# Binder mutations against a Mesorhizobium kowhaii aminotransferase domain protein

The target is the aminotransferase class I/class II large domain-containing protein of Mesorhizobium kowhaii.

Target sequence: MQHREAGIDWLERNGVTVSADSLIVTNGVAHGIWTAMASITEPGDVVATEALVGTSITINASILKVRLRGLAIDQNGIIPESFEEACGHENIKVLCITPCYSAPTVSLMDEARRERIAEIARRHDVAIIEDDVFGPLIPRRPKPMWWFAPERTYYATSFTKCVIPLYGQDFLQARSRQYLV

Starting binder: GLRIKLVFVDDDDDDDDDDDLNLSDGDFLYKVFVEDDDDNEVEVAVVLAPDEEEAEEIVERFPDNIFNIYENL

Predicted starting complex, target first:
Amino acid sequence: MQHREAGIDWLERNGVTVSADSLIVTNGVAHGIWTAMASITEPGDVVATEALVGTSITINASILKVRLRGLAIDQNGIIPESFEEACGHENIKVLCITPCYSAPTVSLMDEARRERIAEIARRHDVAIIEDDVFGPLIPRRPKPMWWFAPERTYYATSFTKCVIPLYGQDFLQARSRQYLV
Amino acid sequence: GLRIKLVFVDDDDDDDDDDDLNLSDGDFLYKVFVEDDDDNEVEVAVVLAPDEEEAEEIVERFPDNIFNIYENL
């Protein structure tokens, strides 16, 4: 119980408001992303992500037998028109997105683009898995994707990379339509 | 120093293993390695692109991001 309460407080500091029932503590961010993806996809579902992306998404996709769609990117992250075009050509179940990259040249998706992507996801009924492992390190960063679409965003972050190393504890906000804020 | 290396992943494997990655039609997978001065290679990312030219363009546009992933492994 103490770890859940600390996780809620940490998420609140990062602009994410959750109840204890919506919080899952995982063993690492990769495990949290996998858990979210496994809970909301079936084999053959299409998962969109950045065209340049970390290796864990491909491992998750292989295990879960989902199909990956790369979206065009620029210095501000996923280009919203690429996402909307993809939604028009295929049934995208999930968008896996990393709006904050590591320093020193962190490409931060600005608030307007986050809002635009959230709008597209809402229109096409796309769930969002947000990898925010580095977001807590960025002062005055824009609100997370969760802020713009809390009803469809699974938010994952980690204490171990941010402020005080906590052994193996990471936090994932699990969401379903039953638990929309 | 550090260099970026792209490796195309061919999906016509003779092995009947089900572990092969599935991609949406028109996408291909390129593994992104960072190679150090001792020729050690570490896979740091992947590119999903319709062809090698676009994959190369993507990595050439974001070299600092790719190196930052390597530095934080």

All structures and binding outcomes here are computed predictions, and none comes from measurement.

## 1. Candidate L21M, L48F, I66G

In the binder, loop residue L21 lies against target T58, A61 and L68. Strand residue L48 pairs backbones with target A51 and touches L68 and G70, while helix residue I66 contacts target L52.

Introducing these mutations is predicted to lower binding. F48 adds packing on target T49 and A51, but M21 keeps only T58, and G66 trades L52 for a backbone hydrogen bond to A103. Two binder loop hydrogen bonds also disappear. Glycine may cost both packing and helix stability. The starting design remains the running best.

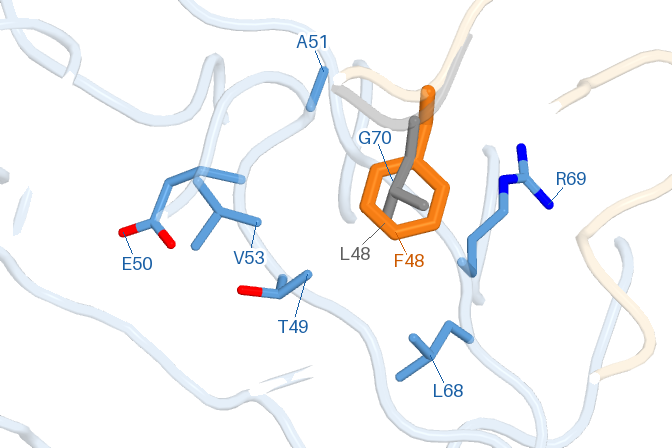
L48F near target T49, A51, L68 and G70, with the old side chain gray, the new one orange and target residues blue. These views use one predicted model apiece and draw its polar contacts as dashes; the description keeps to bonds found in a majority of the models.

## 2. Candidate L21V, D27Q

Binder L21 again touches target T58, A61 and L68. Loop residue D27 forms a salt bridge with target R69 and a hydrogen bond to the G70 backbone.

If both mutations are introduced, predicted binding improves. V21 touches only target T58, while Q27 keeps the G70 bond and packs against R69. These reduced contacts do not explain the gain, though the salt bridge appears dispensable. Both mutations carry forward into the new running best.

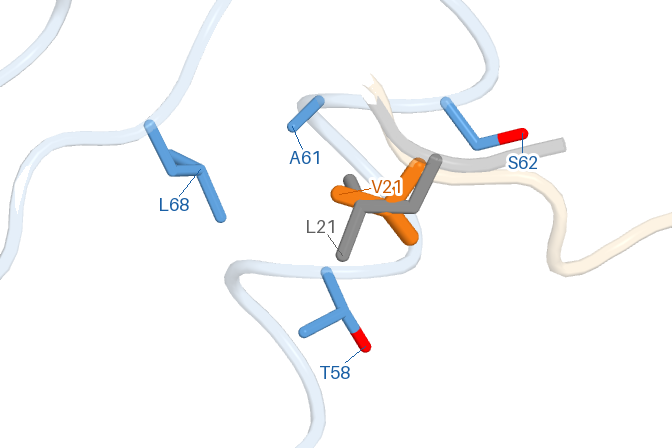
L21V near target T58, A61, S62 and L68.

## 3. Candidate N22W, I69P

Binder loop residue N22 rests on target R67 and pairs backbones with L68. Binder I69, in the second helix, contacts target A103 and P104.

Following these mutations, the modelled complex shows impaired binding. W22 keeps its contacts and adds target K65, but P69 has no lasting partner, and binder N65 leaves target T105 and V106. Proline lacks the backbone NH that a helix needs, so distortion is a plausible cause. Neither mutation is kept.

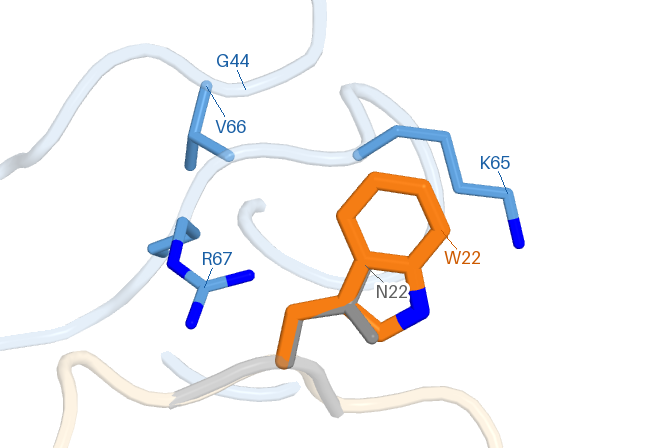
N22W near target K65, V66 and R67.

## 4. Candidate S24Y, V44L

Binder loop residue S24 pairs backbones with target L68, touches R69 and hydrogen-bonds to E90. Binder strand residue V44 only grazes target T55.

Introducing this pair is expected to lower binding. Y24 lies against target E90 without the hydrogen bond, and L44 remains marginal. Binder Q27 and V46 lose packing on target R69 and V53, respectively. A small hydroxyl side chain may suit the charged site better than a ring. The running best stands.

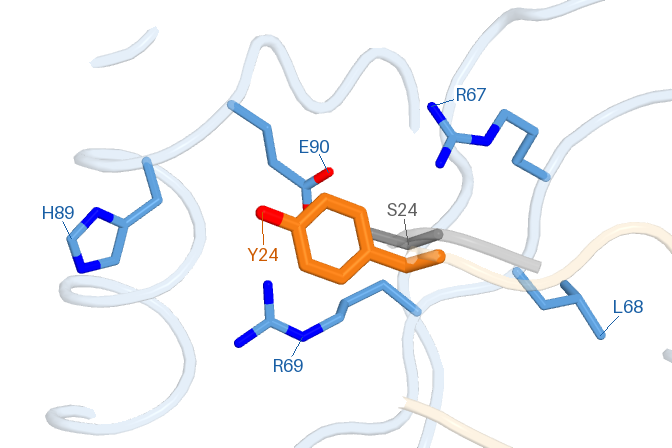
S24Y near target R67, L68, R69 and E90.

## 5. Candidate D20S, I66N, I69G

The backbone of binder loop residue D20 hydrogen-bonds to target S62. Binder I66 brushes target L52 and P104, and binder I69 packs against target A103 and P104.

With all three introduced, predicted binding weakens. S20 keeps its bond and N66 gains one to the target T105 backbone. However, G69 makes no stable contact, and binder N65 again leaves target T105 and V106. Replacing two isoleucines with poor helix formers probably unsettles this segment. Nothing carries forward.

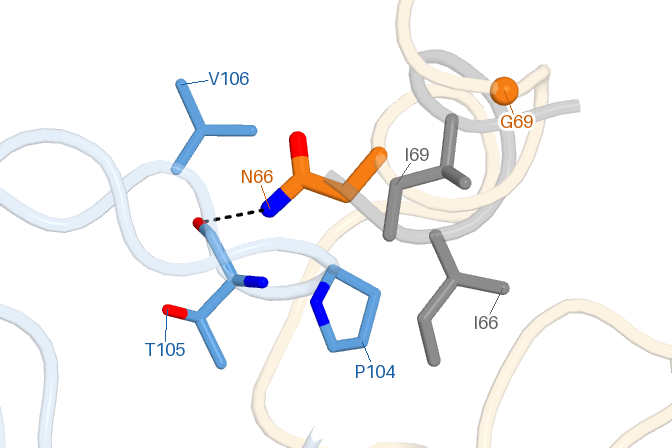
I66N and I69G near target P104, T105 and V106, with the old binder laid onto the new pose.

## 6. Candidate E43I, L48F, I69V

Binder strand residue E43 touches target T55. Binder L48 contacts target A51, L68 and G70, and binder I69 contacts target A103 and P104.

Following these mutations, the complex shows essentially unchanged predicted binding. I43 still touches target T55, F48 adds packing on T49 and A51, and V69 loses contact. Position 69's original packing thus seems expendable, and F48 looks a less likely cause of candidate 1's decline. The running best is retained.

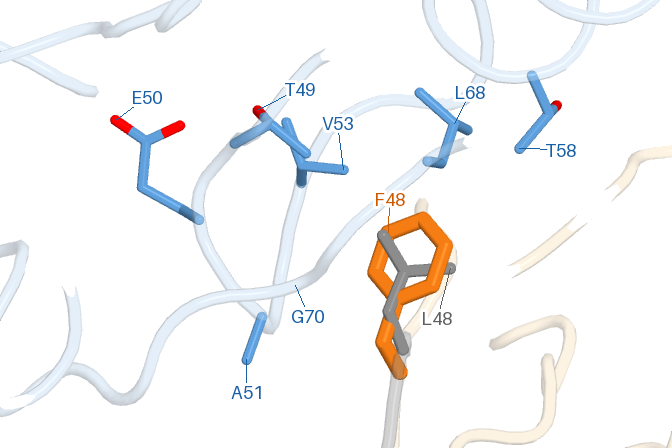
L48F near target T49, A51, L68 and G70.

## 7. Candidate L23V, N65V, I69M

Binder loop residue L23 hydrogen-bonds through its backbone to target R67. In the binder's second helix, N65 bonds to the target T105 backbone and touches T105 and V106, while I69 rests on target A103 and P104.

Introducing these mutations is predicted to raise binding. V23 keeps its bond. V65 now packs against target L52, Y101 and V106, and M69 against target L52, V53, G54 and Y101. Binder N72 also reaches target F134. Valine and flexible methionine probably help by covering this largely nonpolar patch together, though neither is tested alone. All three enter the running best.

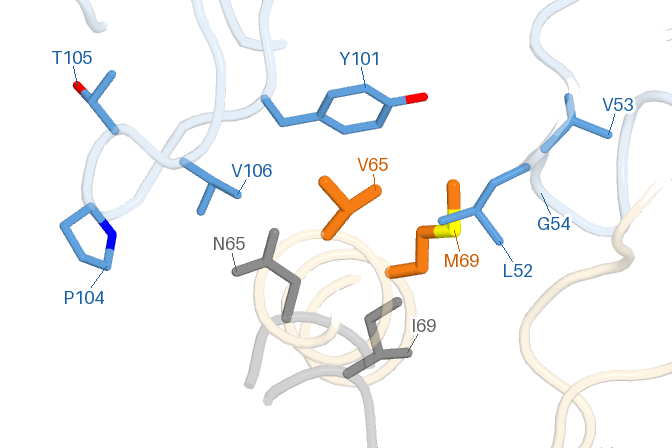
N65V and I69M near target L52, V53, G54, Y101 and V106.

## 8. Candidate V46F, F62H

Binder strand residue V46 pairs backbones with target V53 and touches T58. Binder loop residue F62 lies against target I73, D74 and Q75.

If both mutations are made, computed binding stays about the same. F46 preserves the pairing and adds target T55, whereas H62 loses Q75 and binder I58 leaves target L52. Small gains and losses may cancel, and neither mutation is adopted.

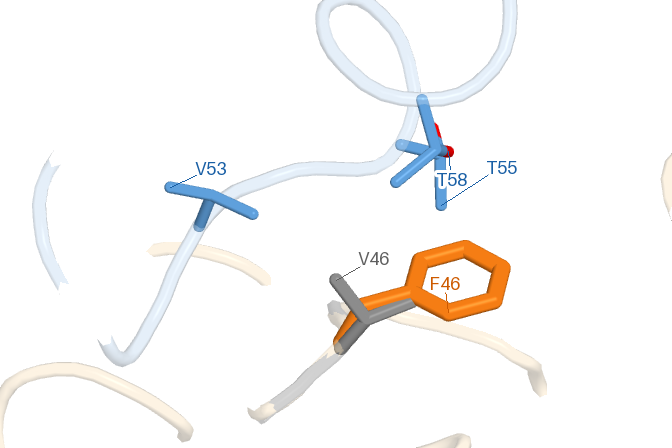
V46F near target V53, T55 and T58.

## 9. Candidate N22E, E53A, F62H

Binder N22 contacts target R67 and L68, and binder F62 contacts target I73, D74 and Q75. E53, in the binder's first helix, has no regular partner on the target.

Following these mutations, the modelled complex shows similar binding. E22 adds a salt bridge to target R67, H62 adds L52, and A53 stays uninvolved. Binder M69 loses target L52. The salt bridge may gain little because its charges must give up water. The running best holds.

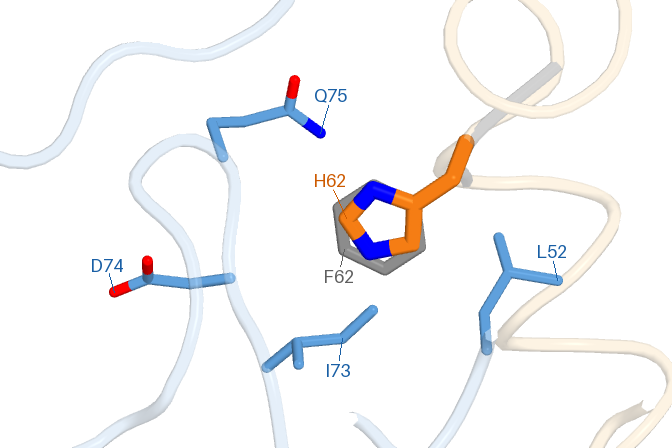
F62H near target L52, I73, D74 and Q75.

## 10. Candidate D19V, V46F, I58V

The backbone of binder loop residue D19 hydrogen-bonds to target S62. Binder V46 contacts target V53 and T58, and I58, in the binder's first helix, touches target L52.

Introducing this set is expected to leave binding intact. V19 loses the bond and only skims target T58, F46 adds T55, and V58 still reaches L52. The S62 bond appears optional, and the smaller valine seems sufficient at 58. None of the three is kept.

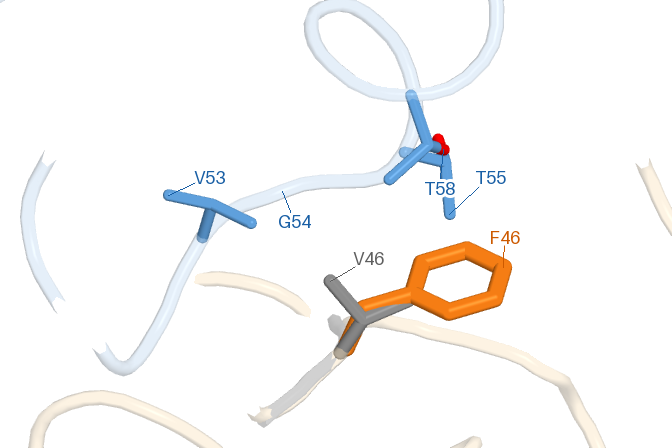
V46F near target V53, G54, T55 and T58.

## 11. Candidate D19V, F62H

Binder D19 again supplies the backbone bond to target S62, while binder F62 covers target I73, D74 and Q75.

With this pair introduced, predicted binding stays about level. V19 moves against target I59, and H62 keeps all three partners, although binder I58 and M69 lose target L52. Either ring seems to suit this partly polar loop. The running best is unchanged.

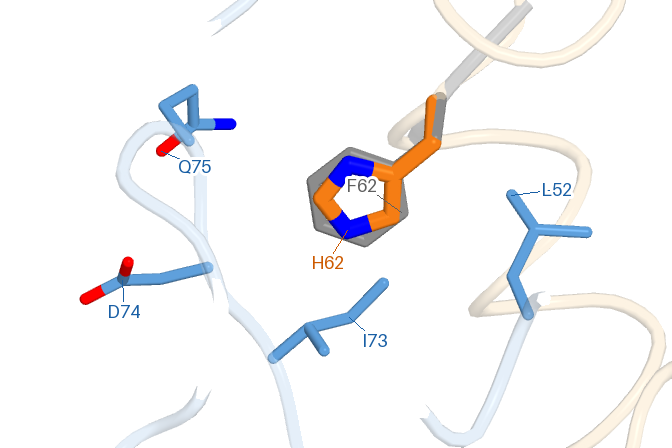
F62H near target L52, I73, D74 and Q75.

## 12. Candidate D17L, V46F, R61E

Binder loop residue D17 makes no persistent target contact, and binder V46 meets target V53 and T58. Binder helix residue R61 hydrogen-bonds through its backbone to target Q75.

Following these mutations, the complex shows little change in computed binding. L17 remains uninvolved, F46 again adds target T55, and E61 only grazes Q75. Position 46 apparently has room for a ring but little use for it. The running best stays.

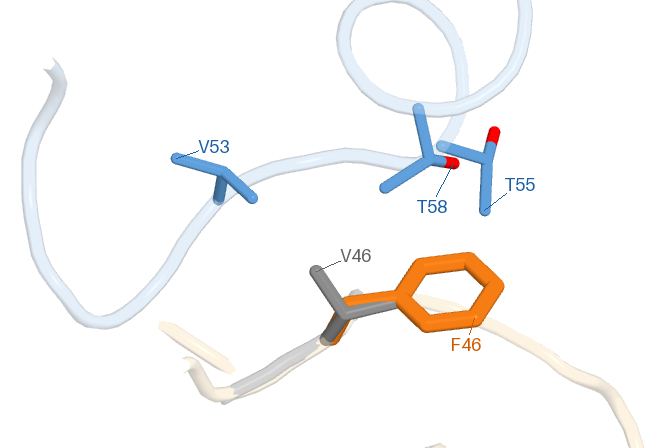
V46F near target V53, T55 and T58.

## 13. Candidate V23D, Q27T, V65N

Binder V23 bonds through its backbone to target R67, and binder Q27 touches target G70 and bonds to its backbone. Binder V65 packs against target L52, Y101 and V106.

Introducing these mutations is predicted to lower binding. D23 and T27 lose their hydrogen bonds, and N65 keeps only target V106. Threonine may be too short to reach G70, and asparagine too polar for the L52 patch. With both regions disturbed, the cost cannot be apportioned. The mutations are dropped.

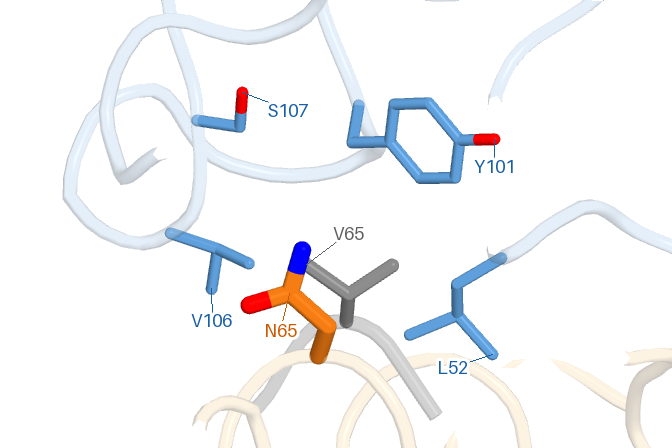
V65N near target L52, Y101 and V106.

## 14. Candidate D19E, Q27V, V44F

Binder D19 bonds to target S62, binder Q27 bonds to the target G70 backbone, and binder V44 lightly touches target G54 and T55.

If these mutations are introduced, predicted binding weakens sharply. E19 loses contact, V27 packs on target R69 without the G70 bond, and F44 meets target P104. Binder V23 loses its bond to target R67, and binder V65 leaves target L52, despite new loop bonds to R69. Valine's side chain cannot hydrogen-bond, and the bulky F44 may shift the pose. The running best is retained.

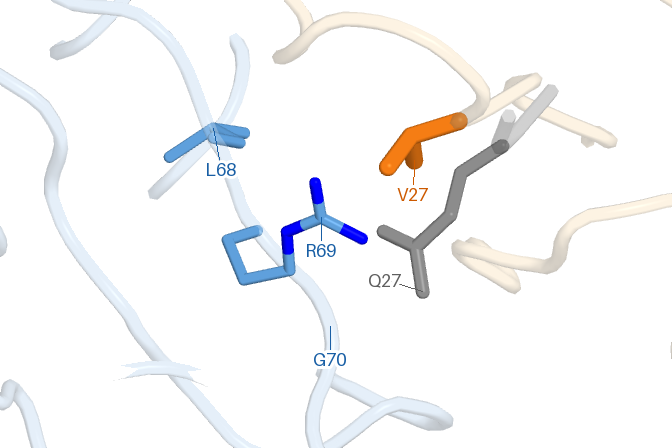
Q27V near target L68, R69 and G70.

## 15. Candidate D25W, A45F, V47M

Binder loop residue D25 forms a salt bridge with target R67. On the binder strand, A45 skims target L52 through T55, and V47 skims target A51 and L52.

Following these mutations, the modelled complex shows about the same binding. W25 loses contact and M47 stays marginal. F45 packs against target L52, V53, G54 and Y101, while binder V65, I66 and M69 all lose target L52. The ring probably takes over packing that the helix already supplied. These mutations are not adopted.

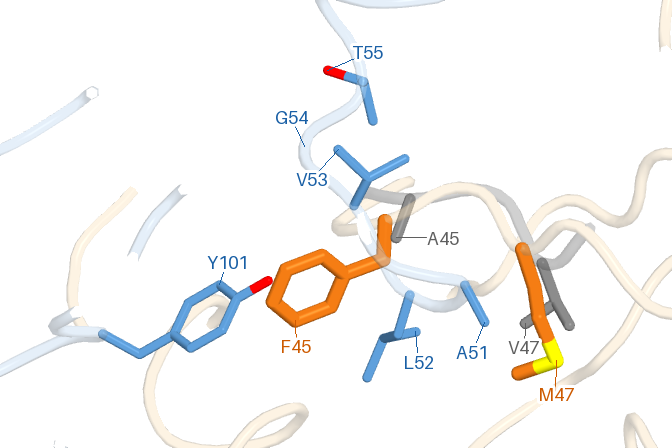
A45F and V47M near target A51, L52, V53, G54, T55 and Y101.

## What the predictions favor

Candidate 7 is the best overall, carrying L21V, L23V, D27Q, N65V and I69M. It is predicted to bind better than the start, with a confidently modelled interface.

Final binder: GLRIKLVFVDDDDDDDDDDDVNVSDGQFLYKVFVEDDDDNEVEVAVVLAPDEEEAEEIVERFPDVIFNMYENL

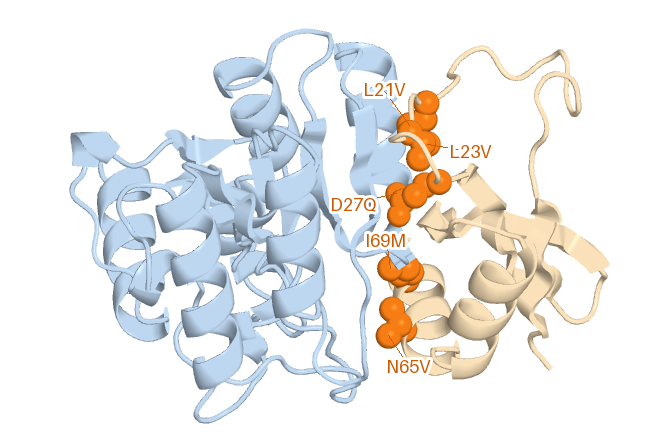
The final complex, with the target pale blue, the binder pale orange and side chains that differ from the start as orange spheres.

The predictions favor preserving backbone pairing from binder 46 and 48 to target V53 and A51, and from binder 22 and 24 to target L68. Valine or phenylalanine fits 46, and leucine or phenylalanine fits 48. In the binder loop, they favor valine at 21 and 23, serine at 24 for target E90, and a side chain at 27 that can bond to the target G70 backbone, such as glutamine.

They also favor nonpolar cover over target L52, Y101 and V106, supplied by binder V65 and M69 with support from I58 and I66. Either tested ring serves at binder 62. Extra salt bridges and added bulk show no clear benefit.

Glycine or proline in the second helix, tyrosine at 24, threonine or valine at 27, and larger residues at 44 appear only in candidates with weaker predicted binding. They are best avoided provisionally, since each is tested only alongside other mutations.